Biochemist: The target is a type II toxin-antitoxin system PemK/MazF family toxin from Chloroflexota: MPSSRGDVILVPFPFSDLSATKVRPAVVISSAEYGAALPDLLLAAITSRVNRPGPFDLQLEDWLAAGLLFPSALKPVIATIDPARVVHTIGRLSERDLAAVDSILRRALDL

The starting nanobody, numbered sequentially rather than by an antibody scheme, is: DVQLQASGGGSVQAGGSLRLSCVASQNIFRMYNMGWYRQVPGSQRERVALIDDDNTLYAGSVEGRFTISRDNAKNSIYLQMNNLKPEDSAVYYCRAVLSRTYWGQGTQVTVSS

A model of the two together, with the target as the first chain:
Amino acid sequence: MPSSRGDVILVPFPFSDLSATKVRPAVVISSAEYGAALPDLLLAAITSRVNRPGPFDLQLEDWLAAGLLFPSALKPVIATIDPARVVHTIGRLSERDLAAVDSILRRALDL
Amino acid sequence: DVQLQASGGGSVQAGGSLRLSCVASQNIFRMYNMGWYRQVPGSQRERVALIDDDNTLYAGSVEGRFTISRDNAKNSIYLQMNNLKPEDSAVYYCRAVLSRTYWGQGTQVTVSS
């Protein structure tokens, strides 16, 4: 099944040490129109480091229902990825969390 | 594929301690998450403890008594269980999340009054 905007996925995420790639959660932020036209997904990173939030980190309200295992936040770390690199889909953001993601991304990108 | 082998269960008197081990067939550094669950016959598996790179999380009934830990060099996670109670009696399973959820075969813990 193709990943869609709002899906919470596990992807390999690069570190400074490229000898081992960790699998980490991210949210698909690409639109259906984007996915129909282009091969890659756009995603934003998710972190469980929520006790020292950055200025554009978004605390997810419904993280448990989204399939996440710890209280988690969206980070303003945006990347493209080949869909073949999606390791697993663990859930979806709630409507209110996805609306909040839309808001924070508009602010981060000055849209 | 990930294979998980849990061990360290046994019988112990209430107030006693046990240490569970779970050895993975792959580098646990790569895992999104690992943890311990337990199951009493006729009930669903319940979460006991989870660990990732940054956090641990415990069920309220075991917090302060159980400690989860990880040793990447040995591809293992552990559960130190102190001050055991009869209600801790269960089969304990380790779990890993990577390409899917993987479960170990379980190890029996029996706590006598």

Structural biologist: All structures and binding outcomes here are computed, not measured.

Biochemist: The first design substitutes R30E, N33F and L50I in the nanobody. In CDR1, R30 grazes target T21, K22 and V23, and N33 rests on target L69. In CDR2, L50 skims target L69 and F70. Does predicted binding improve?

Structural biologist: No, it is neither better nor worse. E30 makes a backbone hydrogen bond with target V23, F33 touches L69, and I50 meets L69 and F70. Binder Y32 loses its hold on L69, perhaps cancelling those gains. The parent sequence stays.

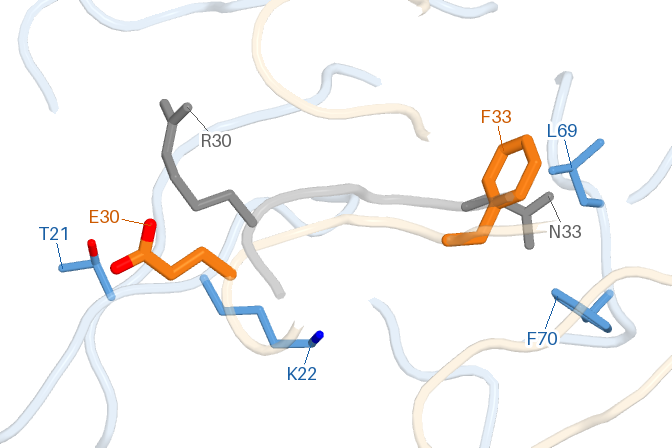
R30E and N33F near target T21, K22, L69 and F70, with old side chains gray, new ones orange and target residues blue. In every panel, a dashed line is a polar contact in that particular model; the description keeps to bonds found in a majority of the models.

Biochemist: Take F29E, D52N and L57V. F29 leans on target K22, D52 hydrogen-bonds to target S48, and both D52 and L57 touch target F70. Would swapping to this design improve our predicted hit?

Structural biologist: Yes, and it becomes the parent sequence. N52 and V57 preserve those contacts. The backbones of E29 and binder M31 now bond to target R24, and binder R30 bonds to the target's T21 backbone. This closer CDR1 fit plausibly outweighs lost contacts with L69.

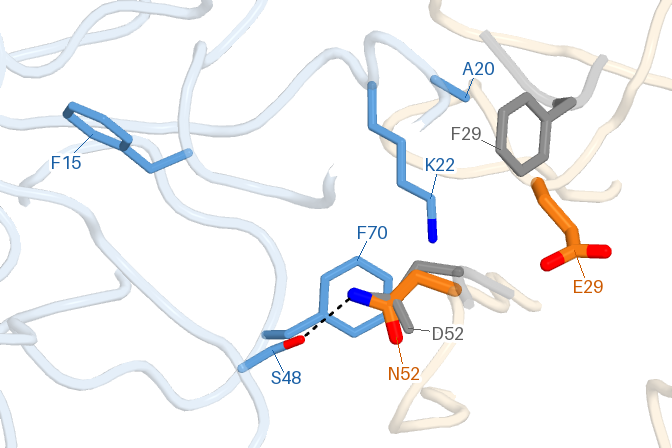
D52N and F29E beside target F15, A20, K22, S48 and F70.

Biochemist: Would E29A, R30K and Y32L make a better binder in the model? E29 bonds to target R24, R30 to the target backbone at T21 and V23, and Y32 covers target L10, V23 and P25.

Structural biologist: Probably not; it looks far worse. A29's backbone bonds to K22 instead, K30 only brushes K22, and L32 retains just L10. Binder D53 also loses its salt bridge to R24, so the grip on that strand seems to loosen.

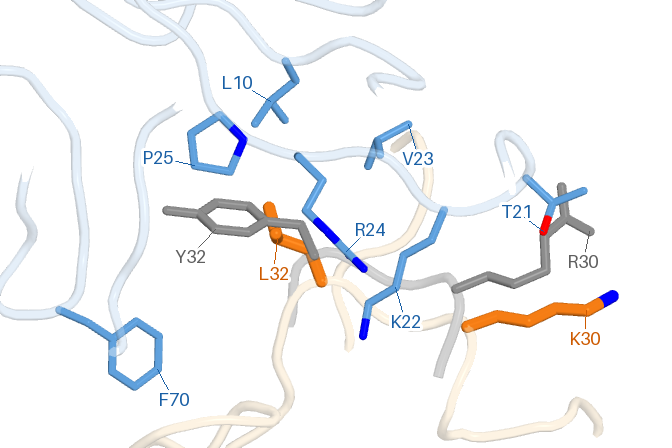
Y32L and R30K with target L10, T21 through P25, and F70.

Biochemist: With N33D, N52R and D54E, is affinity predicted to fall? N33 and N52 touch target F70, N52 and D54 bond to target S48, and D54 forms a salt bridge with target R49.

Structural biologist: Yes, sharply, and no reliable complex emerges. Arginine may be too long for position 52, and it brings positive charge toward the target's arginines, though any of the three could be responsible.

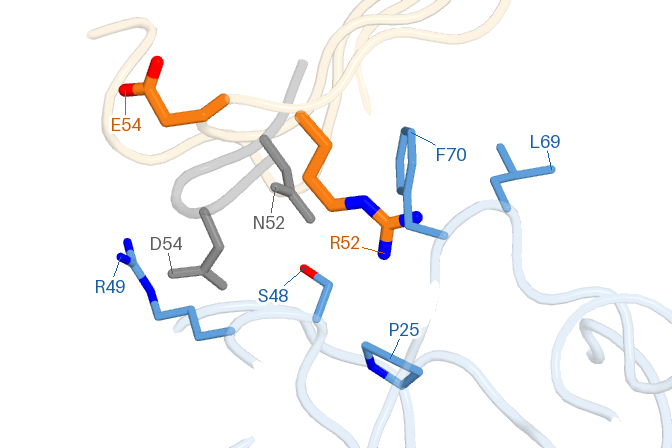
N52R and D54E near target P25, S48, R49, L69 and F70.

Biochemist: Do the predictions say to avoid D53N, D54I and S99G? The aspartates pair with target R24 and R49, while S99 in CDR3 grazes target V87.

Structural biologist: Yes, predicted binding drops steeply, leaving the nanobody's placement uncertain. Removing both negative charges opposite two arginines is a likely cause.

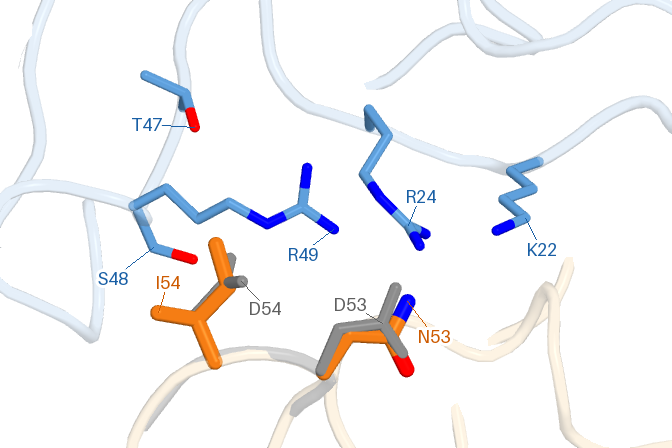
D54I and D53N laid onto the parent's pose, beside target K22, R24, T47, S48 and R49.

Biochemist: Consider R30Y, N52L and D54N. R30 holds the target backbone at T21 and V23, and the other two bond to target S48. Is this a predicted improvement?

Structural biologist: No, a large regression without a trustworthy pose. Leucine's side chain cannot hydrogen-bond to S48, and asparagine cannot form a salt bridge with R49. Both losses may matter.

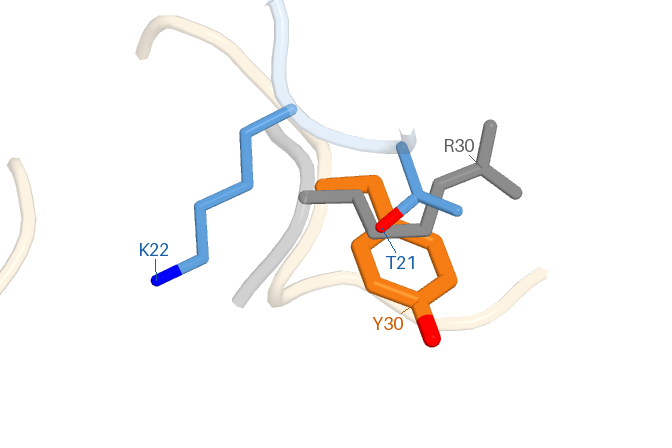
R30Y beside target T21 and K22.

Biochemist: What about R30Y, L50W, N52F and V57D? R30 binds along target T21 and V23, and the other three surround target F70. Would switching help our modelled hit?

Structural biologist: No, it is a major setback, with no dependable docking. Two large rings could crowd F70, while aspartate puts a charge against its nonpolar face.

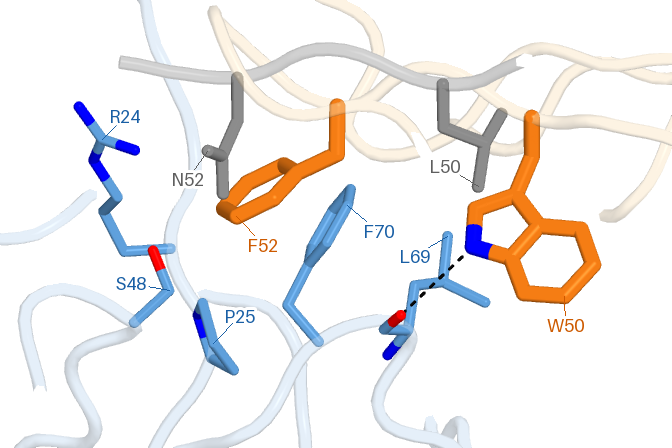
N52F and L50W near target R24, P25, S48, L69 and F70.

Biochemist: Would R30Q, Y32F, L50I and D54N be expected to help? The old residues contact, respectively, target T21 and V23; L10, V23 and P25; L69 and F70; and S48 and R49.

Structural biologist: Probably not; it looks much worse, and no convincing complex forms. L50I appears in an earlier neutral design, which points tentatively to the other three.

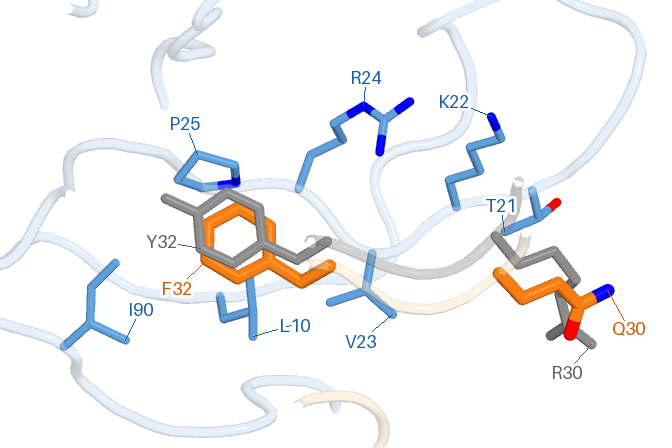
Y32F and R30Q with target L10, T21 through P25, and I90.

Biochemist: Does predicted affinity suffer with R30H, I51Y and N52V? R30 bonds to target T21 and V23, I51 scarcely reaches target F70, and N52 bonds to target S48.

Structural biologist: Yes, heavily, and the pose is unresolved. Valine removes the polar side chain facing S48, and tyrosine at 51 might disturb the nanobody's own packing.

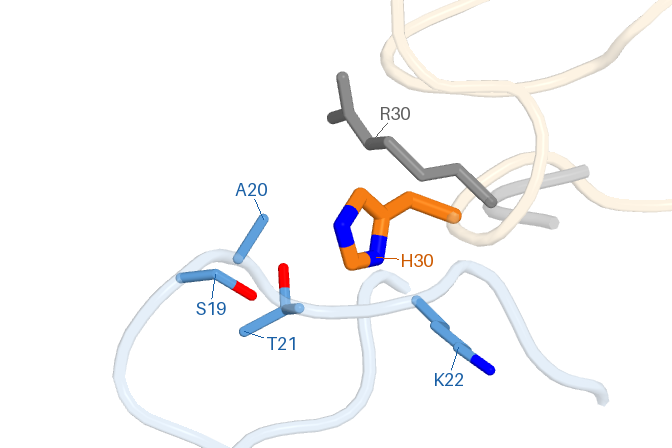
R30H beside target S19, A20, T21 and K22.

Biochemist: Should we avoid R30L, N33Y and S99D, going by the model? R30 holds the target backbone, N33 touches target F70, and S99 skims target V87.

Structural biologist: As a set, yes; predicted binding plunges. Y33 reaches both L69 and F70, but L30 only brushes target A20 through V23, and D99 still barely meets V87. Binder E29, M31 and D53 all lose their bonds to target R24, a plausible explanation.

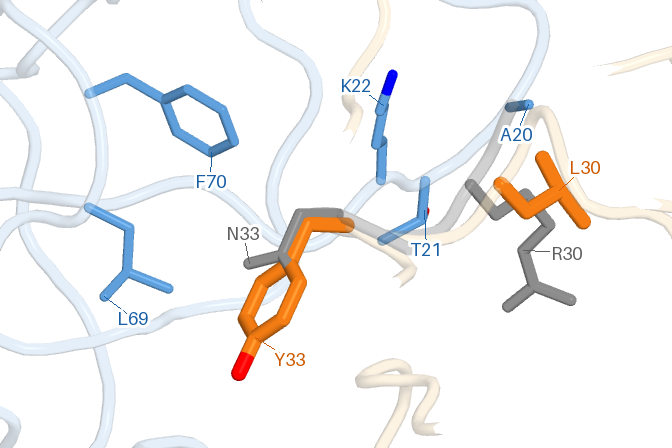
R30L and N33Y near target A20, T21, K22, L69 and F70.

Biochemist: Now take M31L, N33Y, V97R and S99Y. M31's backbone bonds to target R24, N33 touches target F70, and V97 and S99 graze target L10 and V87, respectively. Does computed binding improve?

Structural biologist: Yes, and all four enter the parent sequence. L31 keeps the backbone bond, Y33 spans L69 and F70, and R97 lies against L10. Y99 covers target V23 and V87 and bonds to T21, while binder R30 gains contacts with target F15 and T21. Larger side chains seem to fill out the nonpolar surface, though none earns credit alone.

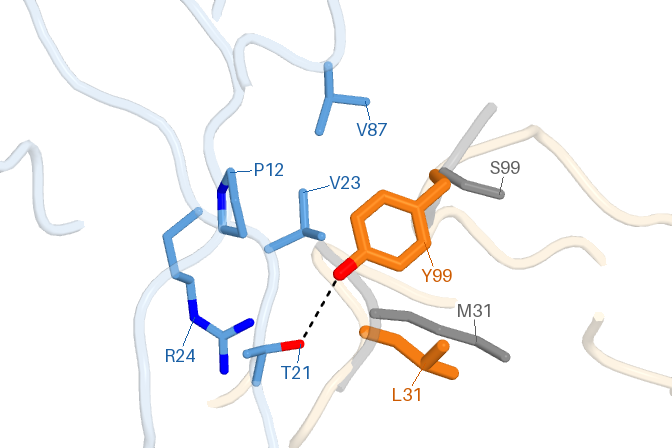
S99Y and M31L with target P12, T21, V23, R24 and V87.

Biochemist: Would adopting R30L, Y99D and T101I strengthen our predicted hit? R30 and Y99 both engage target T21 and V23, while T101 has no lasting contact.

Structural biologist: No, a setback. L30 keeps the V23 backbone bond and touches target A20 and K22, D99 hardly reaches V87, and I101 stays clear. Losing the T21 bonds and the tyrosine's packing probably accounts for it.

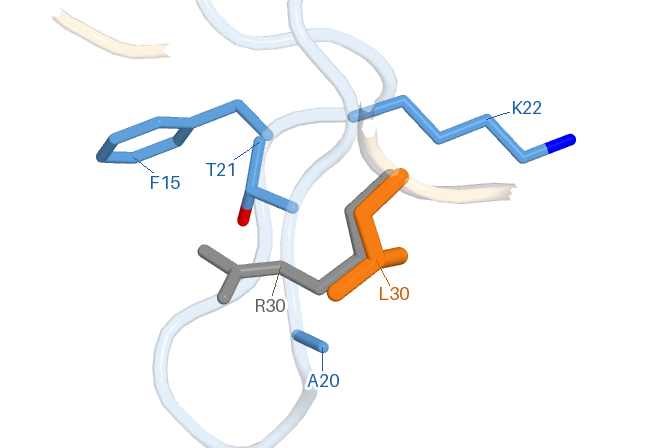
R30L beside target F15, A20, T21 and K22.

Biochemist: Would E29V, D54Y and T56E improve the modelled binder? E29's backbone bonds to target R24, D54 bonds to target S48 and R49, and T56 brushes target F70.

Structural biologist: Probably not; it looks worse. V29's backbone bonds to K22, and E56 makes no steady contact. Y54 lies against S48 and R49 without the hydrogen bonds, and binder N55's new bond to S48 apparently cannot compensate.

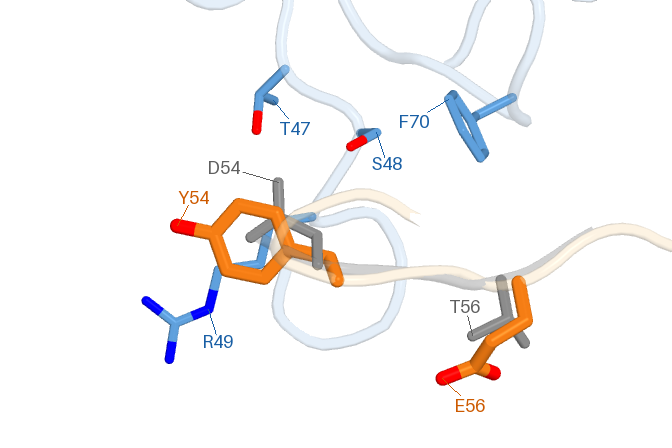
D54Y and T56E near target T47, S48, R49 and F70.

Biochemist: Is affinity expected to decline with Y32T, D53F, D54F and L98G? Y32 and L98 share target V23, and the aspartates face target R24 and R49.

Structural biologist: Yes, greatly, with no credible pose. The design shrinks two nonpolar contacts and strips the charges facing the arginines, so it likely weakens both regions.

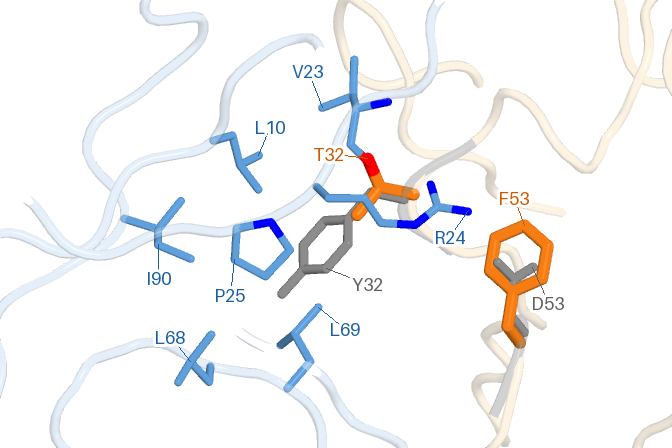
Y32T and D53F laid onto the parent's pose, with target L10, V23, R24, P25, L68, L69 and I90.

Biochemist: Do the predictions warn against N27D, L31F and N52S? N27 skims target F15, L31's backbone bonds to target R24, and N52 meets target S48 and F70.

Structural biologist: No, they boost predicted binding, giving a new parent sequence. F31 and S52 preserve the old contacts, D27 has no steady partner, and binder R30 adds a backbone bond to R24. A few other contacts disappear, so the gain has no clear explanation.

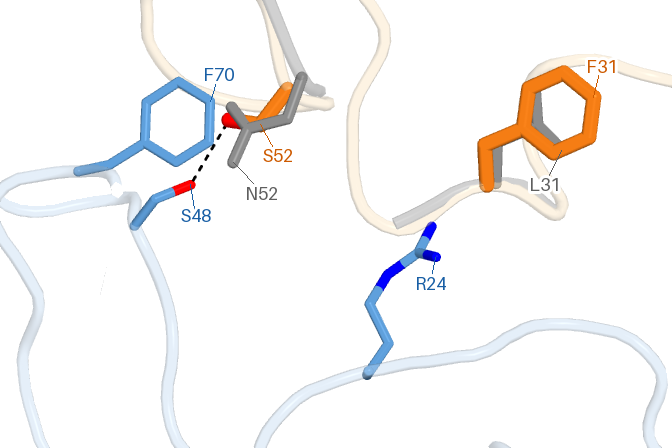
N52S and L31F beside target R24, S48 and F70.

Biochemist: Are E29H, R30L, F31M and Y99D a predicted improvement? The first three positions bond to target R24 through their backbones, R30 also holds target T21, and Y99 covers target V23 and V87.

Structural biologist: No, a severe regression. The backbones of H29 and M31 bond to K22 instead, L30 gives up T21 and R24, and D99 just grazes V87. CDR1 appears to lose its anchoring while CDR3 loses packing.

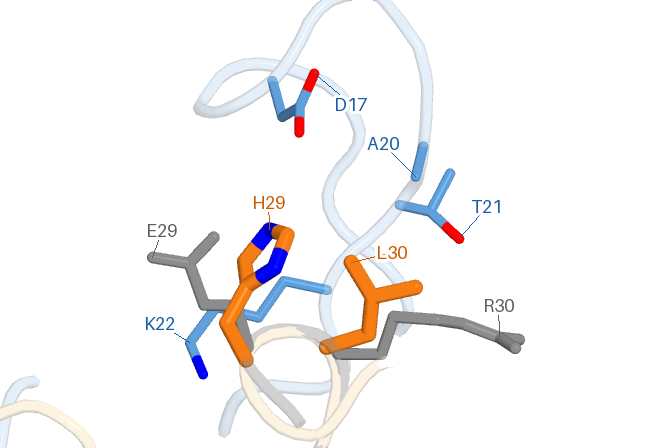
R30L and E29H near target D17, A20, T21 and K22.

Biochemist: Would moving to S52I, R97Y and Y99S advance our computed hit? S52 bonds to target S48, R97 rests on target L10, and Y99 on target V23 and V87.

Structural biologist: No, a big setback, with no settled pose. Isoleucine cannot replace serine's hydrogen bond, and serine at 99 presumably leaves the two valines uncovered.

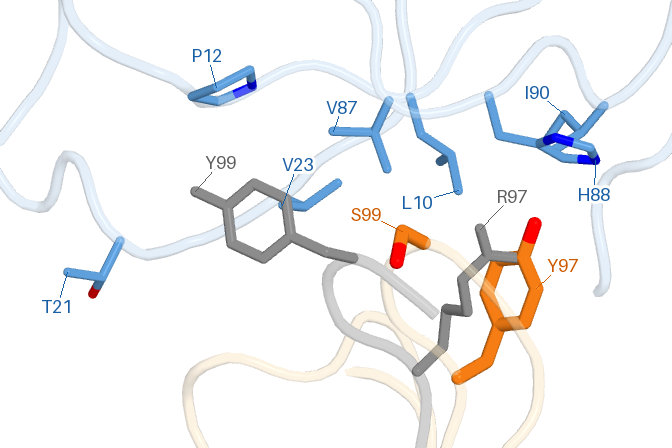
R97Y and Y99S with target L10, P12, T21, V23, V87, H88 and I90.

Biochemist: Would Y32F, L50I and Y99F be predicted to help? Y32 touches target L10 and P25, L50 target L69 and F70, and Y99 target V23 and V87.

Structural biologist: Probably not; it looks far worse and yields no reliable complex. The tyrosine hydroxyls may matter, but the parent's contacts do not explain such a drop from conservative substitutions.

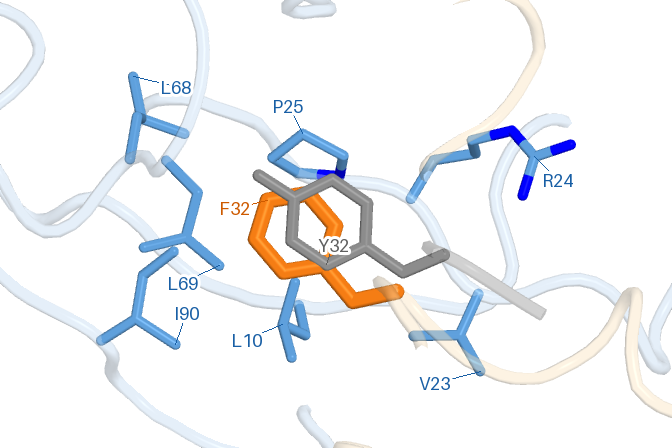
Y32F with target L10, V23, R24, P25, L68, L69 and I90.

Biochemist: Which design comes out best?

Structural biologist: The one carrying N27D, F29E, M31F, N33Y, D52S, L57V, V97R and S99Y. It is predicted to bind far better than the start, with a confidently modelled interface: DVQLQASGGGSVQAGGSLRLSCVASQDIERFYYMGWYRQVPGSQRERVALISDDNTVYAGSVEGRFTISRDNAKNSIYLQMNNLKPEDSAVYYCRARLYRTYWGQGTQVTVSS

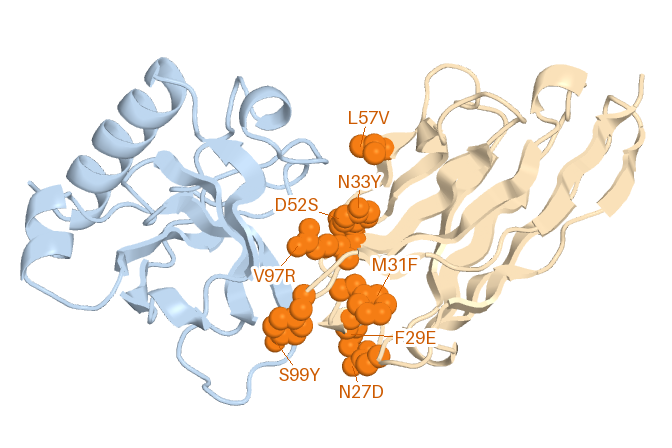
The final complex, with the target pale blue, the binder pale orange and side chains that differ from the start as orange spheres.

Biochemist: What does this target want from a binder?

Structural biologist: The predictions favor a CDR1 backbone, at E29, R30 and F31, that hydrogen-bonds to target V23 and R24, with R30 also holding T21. They favor tyrosines at binder 32 and 99, with R97 and L98, over the target's nonpolar L10, V23, P25 and V87. Binder Y33, L50 and V57 suit target L69 and F70. Position 52 does best small and polar, bonding to target S48, and aspartates at 53 and 54 suit target R24 and R49.

They disfavor large or nonpolar residues at 52, replacing either aspartate or the tyrosines at 32 and 99, and giving up R30's bonds to T21. Because every design changes several residues together, these single-position preferences remain inferences.